The binder covers a broad surface of Blochmannia dihydrofolate reductase, running from a helix rich in aromatic residues and lysines, with its neighbouring strands, across several loops to a largely nonpolar patch formed by other strands and another helix. All structures and outcomes described here are computed predictions, and none has been tested experimentally.

Target sequence: MIISLIAALTTNHVIGKRNVIPWYFPIDIKWFKYHTLHKPVIMGRKTFESIGKKPLLNRLNIVLSRNAINNRNDVFFMIDNPDYALSLIKDIYEEVMIIGGSTIYNVFLPYAQRLYLTYINSIIDIDGDSWFPDYDIKEWKSVFNSFYKVNDDIFCYLNFKILERL

Starting binder, an 81-residue minibinder with four helices: QKLTLYEKLNQGVKATKADDEYDEKVHKELQKLLNKGKKGDKKAEKELKQKFKDFKKYLDKQEDGDDADLTPEELRKKYSQ

Computed backbone of the complex, before any changes:
């Protein structure tokens, strides 16, 4: 089973701020959907809460939390051990998508074989409090690279990349 | 218009209200089985793995919505105006 990370990040690796992602790019949502549908998605508790405590449609949702909130009617599938979570799905699925946040990316990056990255290039300085982990570019091979101009003013563009571990 | 993050991440996914309720129900059932399995119930652990397989079969039958079958390059071409 391939362990893959998917993230949208700035060139300085910002993935979010306390009050949700400050940007909205429909093409990036389509990219996220294209690469996550029909696959298991693994996320941290804070990410699950930020999406409204509901499972993403047409995907198996797994939430990692050491302090599970799993005794209430609004609790979805929560696991407190990453290795156990992987063991449940490894014989069923060919790829698992790690969708964040920062702590969860750091847990899975050492085991990941594929990165789906959307780089957001903006003239506006984007401040944040959550980051995608540093990765050594020499350990990764680019197998897909595409650019998307966000508007006619060229103040923002997206770079979609797929990296595979050498 | 202000979309929630949930609405953004599900944008264009075709699902009925019944499909949404089924997804939530299945995830809650998975949680109950996980809790029993952690208490050493081997029958519950086997049932948990079977539920993952059954849910995968259900998901594989679901429609993905608009643009879901487009490659990343086709998406770029469609939205790069």
């Amino acid at each position: 089973m391939i362990i893959s990370l998917i993230a949208a990040l700035t060139t300085n690796h910002v993935i979010g701020k306390r009050n949700v992602i400050p940007w909205y790019f429909p093409i990036d949502i389509k990219w996220f959907k294209y690469h996550t549908l029909h696959k298991p998605v693994i996320m941290g508790r804070k990410t699950f809460e930020s999406i409204g405590k509901k499972p993403l449609l047409n995907r198996l949702n797994i939430v990692l939390s050491r302090n599970a909130i799993n005794n209430r009617n609004d609790v979805f599938f929560m696991i407190d051990n990453p290795d156990y979570a992987l063991s449940l799905i490894k014989d069923i699925y060919e790829e698992v998508m790690i969708i964040g946040g920062s702590t969860i990316y750091n847990v899975f990056l050492p085991y990941a074989q594929r990165l789906y990255l959307t780089y957001i290039n903006s003239i506006i300085d984007i401040d944040g409090d959550s980051w995608f982990p540093d990765y050594d570019i020499k350990e990764w091979k680019s197998v897909f690279n595409s650019f998307y101009k966000v508007n006619d003013d060229i103040f923002c563009y997206l770079n979609f990349k797929i990296l595979e571990r050498l | 218009q202000k979309l929630t993050l949930y609405e953004k991440l599900n944008q264009g996914v075709k699902a009925t209200k019944a499909d949404d309720e089924y997804d939530e129900k299945v995830h809650k059932e998975l949680q109950k089985l996980l809790n029993k399995g952690k208490k050493g119930d081997k029958k519950a652990e086997k049932e948990l793995k079977q539920k993952f397989k059954d849910f995968k079969k259900y998901l594989d039958k679901q429609e993905d919505g608009d643009d879901a079958d487009l490659t990343p390059e086709e998406l770029r071409k469609k939205y790069s105006q």

Each round makes its edits to the binder and is compared with the working design, which is initially the starting sequence.

Round 1 makes the edit R76I, and computed binding goes up sharply. In binder helix 4, Arg76 touches and hydrogen-bonds to target Ser146. Ile76 gives up that bond but stays against the serine and also meets the target's Ile27, Trp31 and Phe160. A branched hydrocarbon probably suits this nonpolar cluster better than a long, charged side chain. The edit enters the working design.

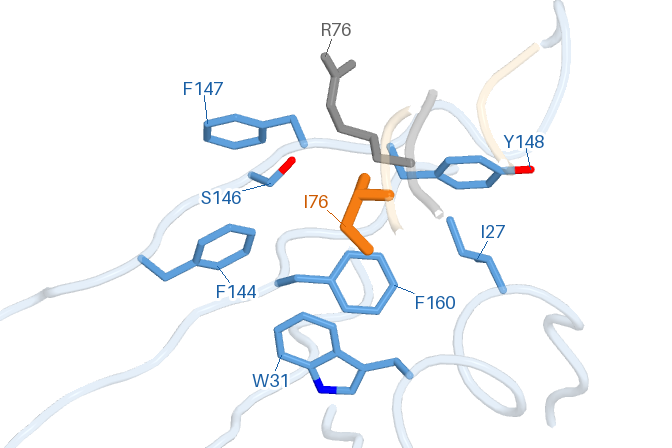
R76I, with the old side chain in gray, the new one in orange and target residues, including Ile27, Trp31, Ser146 and Phe160, in blue. Each close-up shows one of several predicted models, with close polar atoms joined by dashes; the description keeps to bonds found in a majority of the models.

In round 2, E45L+F52I ranks higher. Both positions lie in binder helix 3, where residue 45 only grazes target Tyr84 before and after. Binder Phe52 rests against the target's Leu60, Phe77, Leu88 and Ile89, whereas the smaller Ile52 meets Leu88 and Ile92. Isoleucine may fit this patch more comfortably, but neither edit can be credited alone. Both are carried forward.

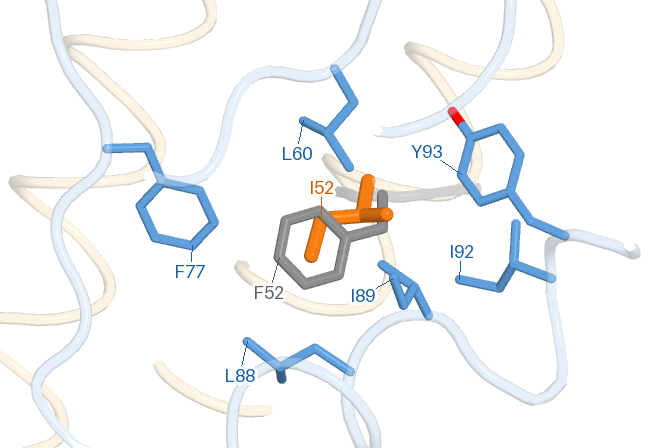
F52I among target Leu60, Phe77, Leu88, Ile89 and Ile92.

Round 3 tries D20Q, which leaves computed binding about the same. Aspartate and glutamine at this helix 2 position both lie against target Leu57, suggesting that the negative charge matters little in this setting. The working design keeps Asp20.

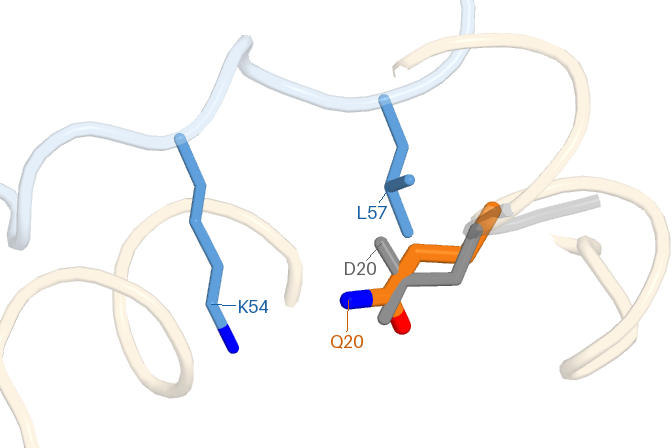
D20Q beside target Lys54 and Leu57.

Y79F, in round 4, is predicted to diminish binding greatly. In binder helix 4, Phe79 retains the tyrosine's contacts with target Ile27 and Lys30 and its backbone hydrogen bond to target Tyr148, so the local contacts do not explain the cost of removing the hydroxyl. Farther away, hydrogen bonds to the target's Lys33 and Asn58 disappear. The binder keeps Tyr79.

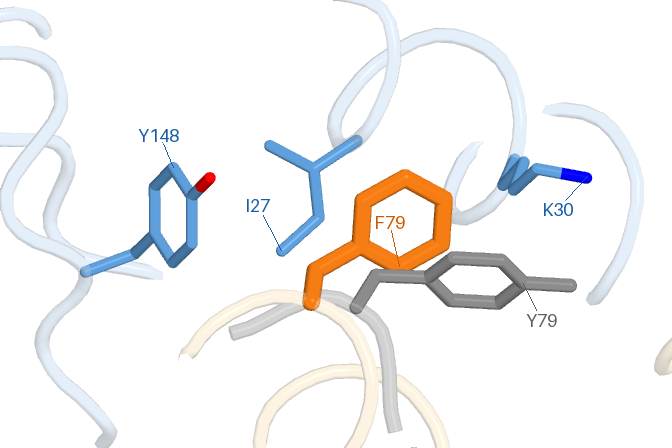
Y79F with target Ile27, Lys30 and Tyr148.

With K56R in round 5, the ranking is essentially unchanged. Arginine in binder helix 3 preserves the lysine's contacts with target Ile92 and Tyr93 and adds a hydrogen bond to the Ile92 backbone. The new bond may simply replace one made with water. The edit is set aside.

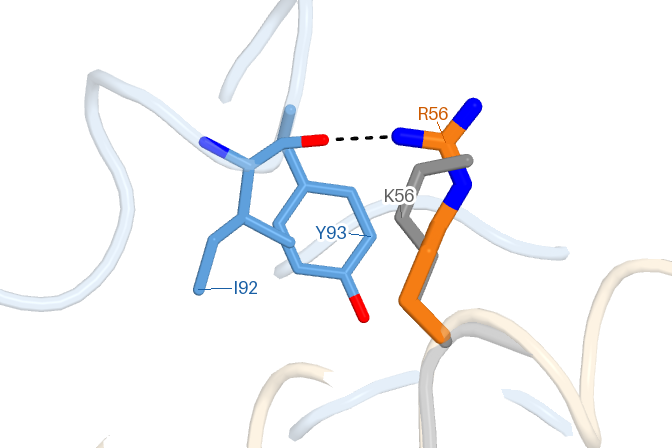
K56R next to target Ile92 and Tyr93.

Round 6 introduces Y58A, and the design ranks lower. Tyr58 in binder helix 3 only brushes target Asn58, and alanine makes no lasting contact with the target. Contacts also rearrange in the binder's first loop and helix 2, so the ring may help support the binder's own shape. Tyr58 stays.

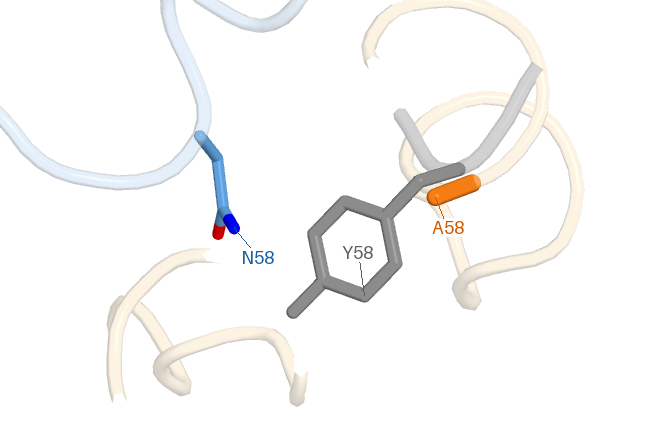
Y58A near target Asn58.

In round 7, E73F sends computed binding steeply down. Either side chain at this helix 4 position touches target Phe144, so pairing the aromatic rings brings no new partner. Distant hydrogen bonds to target Lys33 and Asn58 are lost, but the local contacts leave the size of the drop unexplained. The binder retains Glu73.

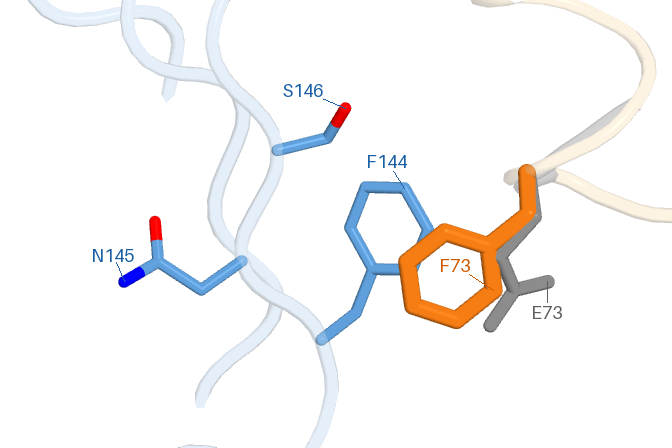
E73F alongside target Phe144, Asn145 and Ser146.

Round 8 tests Y6F, which ranks about level with the working design. Tyr6 in binder helix 1 lies along the target's Ile51, Lys54, Pro55 and Leu56 and hydrogen-bonds to the Pro55 backbone. Phenylalanine cannot make that bond and instead rests on target Lys54 and Leu57. This hydroxyl appears dispensable, but the edit is not adopted.

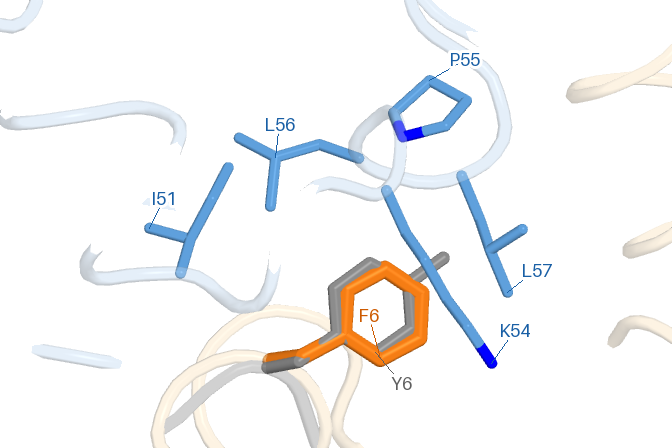
Y6F against target Ile51, Lys54, Pro55, Leu56 and Leu57.

D23Q, in round 9, is predicted to boost binding. Asp23 in binder helix 2 hydrogen-bonds to the backbone of target Asn58, while Gln23 engages both its backbone and its side chain. The longer, neutral amide can donate as well as accept hydrogen bonds, which plausibly suits this loop. The backbone of binder Lys14 also gains a bond to the same asparagine. The edit joins the working design.

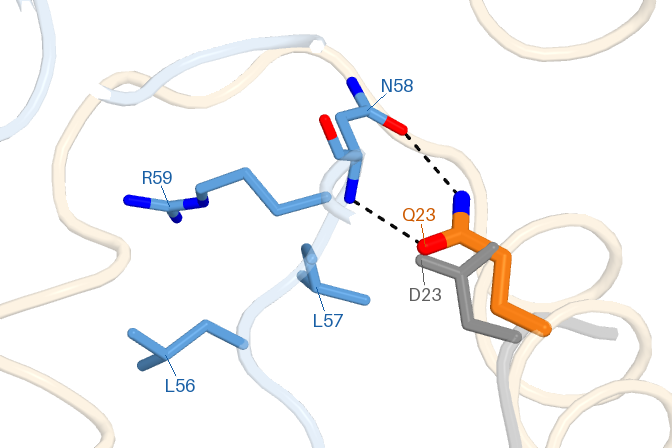
D23Q at the target loop from Leu56 to Arg59, including Asn58.

Round 10 applies K56R to the updated working design, and computed binding again holds steady. As before, arginine lies against target Ile92 and Tyr93 and adds a hydrogen bond to the Ile92 backbone, without evident benefit. Binder Lys56 remains.

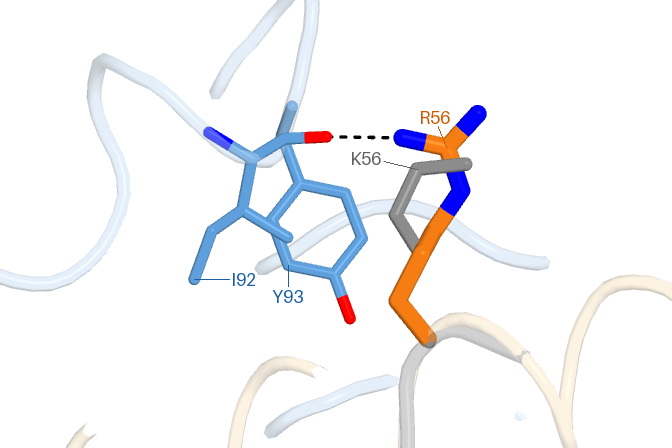
K56R with target Ile92 and Tyr93.

In round 11, K53R makes no appreciable difference to the ranking. This helix 3 residue keeps its contact with target Ile92 and gains a salt bridge to target Asp91. Surface ion pairs often yield little because both partners must shed water, which may be the case here. The edit is not kept.

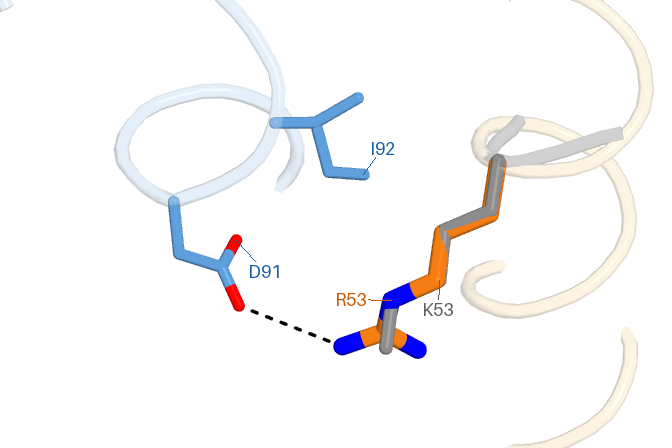
K53R beside target Asp91 and Ile92.

Round 12 brings Y6Q+I52V, with little change in predicted binding. Binder Gln6 trades the tyrosine's contacts for a hydrogen bond to the backbone of target Lys54. Binder Val52 still reaches target Leu88 and Ile92 but loses Phe77, which Ile52 touches in the current working design. Both edits may be tolerated, or their effects may cancel. Neither is carried forward.

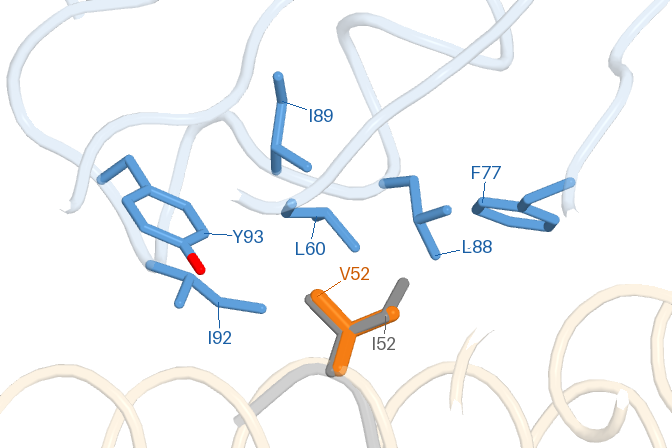
I52V among target residues including Phe77, Leu88 and Ile92.

L75M ranks about the same in round 13. In binder helix 4, methionine maintains the leucine's contacts with target Trp31 and Tyr34 and extends to Lys30. Meanwhile, binder Ile76 exchanges target Ile27 and Ser146 for Phe144. Either nonpolar side chain seems adequate against the aromatic pair, and the binder keeps Leu75.

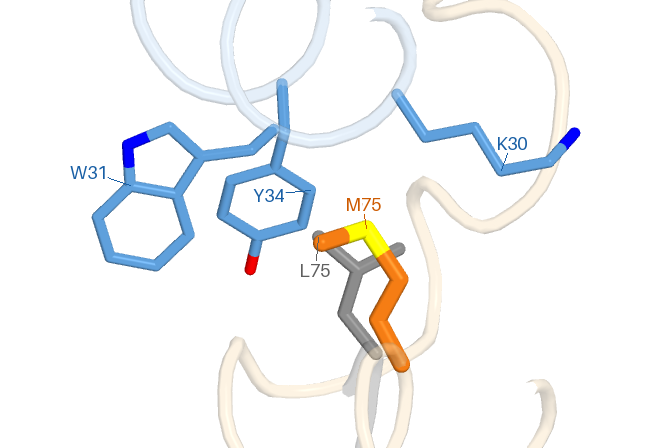
L75M against target Lys30, Trp31 and Tyr34.

Round 14 makes the edit Q23R, and computed binding goes down sharply. Binder Arg23 still hydrogen-bonds to the side chain of target Asn58 but no longer to its backbone, and binder Lys14 loses its bond to that residue too. Arginine is bulkier, charged and only a donor, so it probably cannot reproduce the amide's arrangement. Gln23 stays in the binder.

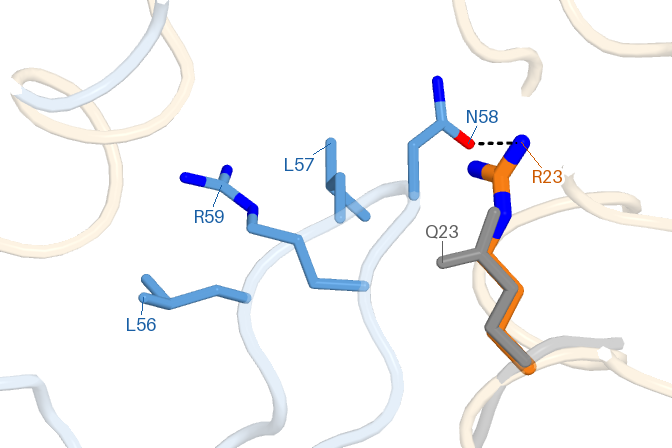
Q23R at target Leu56, Leu57, Asn58 and Arg59.

In round 15, I52K+L59R ranks far lower. In binder helix 3, Lys52 leaves target Phe77 and Leu88, keeps Ile92 and bonds to the backbone of Ser87 and Lys90. Binder Arg59 abandons the leucine's partners, target Asn58 and Arg59, for Tyr93 and the backbone of His38 and Ile92. The binder shifts on the target, and its Gln23 loses hold of target Asn58. Placing charges at formerly nonpolar positions is a likely cause, though the edits cannot be separated. Both are discarded.

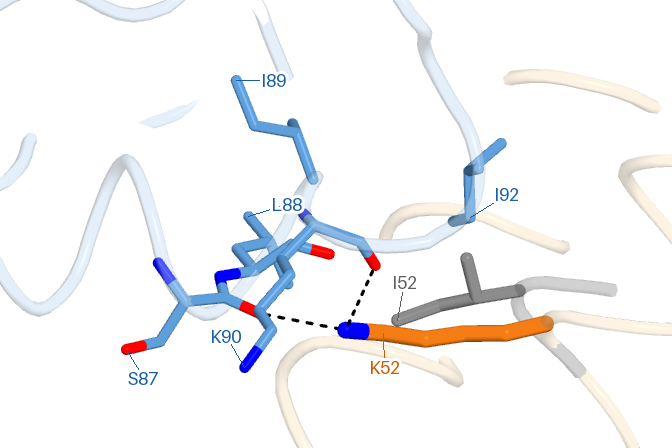
I52K near target Ser87, Leu88, Lys90 and Ile92, with the old binder overlaid on the new pose.

Round 16 tries L5Y, and computed binding scarcely moves. In binder helix 1, tyrosine touches target Ile51 as leucine does and also reaches Ile21. The site seems to have room for a ring without rewarding it, so the binder keeps Leu5.

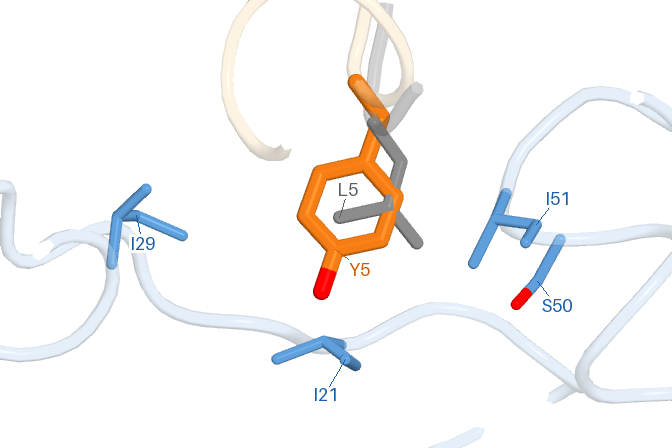
L5Y near target Ile21, Ile29, Ser50 and Ile51.

Q31E+L59R, in round 17, is predicted to diminish binding greatly. In binder helix 2, Gln31 touches target Phe76 and hydrogen-bonds to the Met78 backbone, whereas Glu31 moves to target Phe77. Binder Arg59 keeps the leucine's partners this time and adds target His38, while the salt bridge between binder Glu24 and target Lys54 is lost. Its presence in round 15 as well makes L59R a suspect, but it is never tested alone. Neither edit is kept.

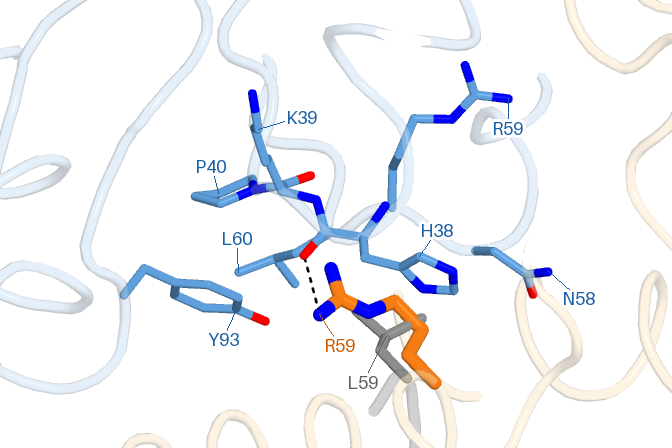
L59R among target residues including His38, Asn58 and Arg59.

The best design overall is the working design from round 9, which carries D23Q+E45L+F52I+R76I. It ranks far higher than the start, and its interface is predicted with confidence.

Final sequence: QKLTLYEKLNQGVKATKADDEYQEKVHKELQKLLNKGKKGDKKALKELKQKIKDFKKYLDKQEDGDDADLTPEELIKKYSQ

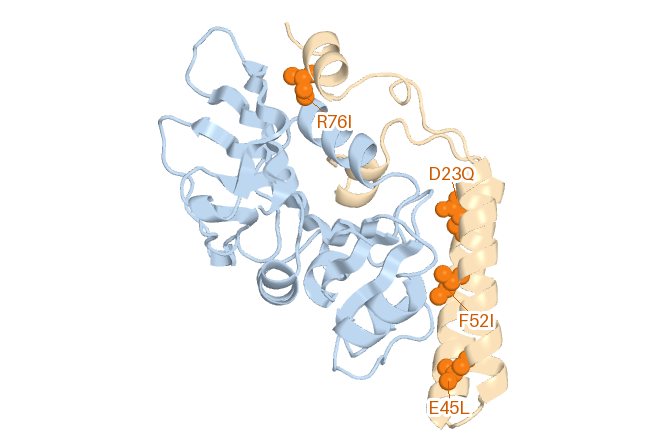
The final complex, with the target in pale blue, the binder in pale orange and side chains that differ from the start as orange spheres.

Against this target, the predictions favor nonpolar side chains on two patches and a neutral amide at the loop between them. Binder position 76 does much better with isoleucine than arginine against target Ile27, Trp31 and Phe160. Position 23 prefers glutamine, which bonds to both the backbone and side chain of target Asn58, over aspartate or arginine. At position 52, a compact aliphatic residue facing target Leu88 and Ile92 appears suitable, although isoleucine's gain is seen only together with binder Leu45.

The predictions also favor keeping the binder's Tyr79, Tyr58 and Glu73 over the replacements tried, and avoiding the paired edits that put charge at position 59 along with position 31 or 52. Binder positions 5, 6, 20, 53, 56 and 75 tolerate the changes tested, and an extra hydrogen bond, salt bridge or nonpolar contact there brings no clear gain in predicted binding.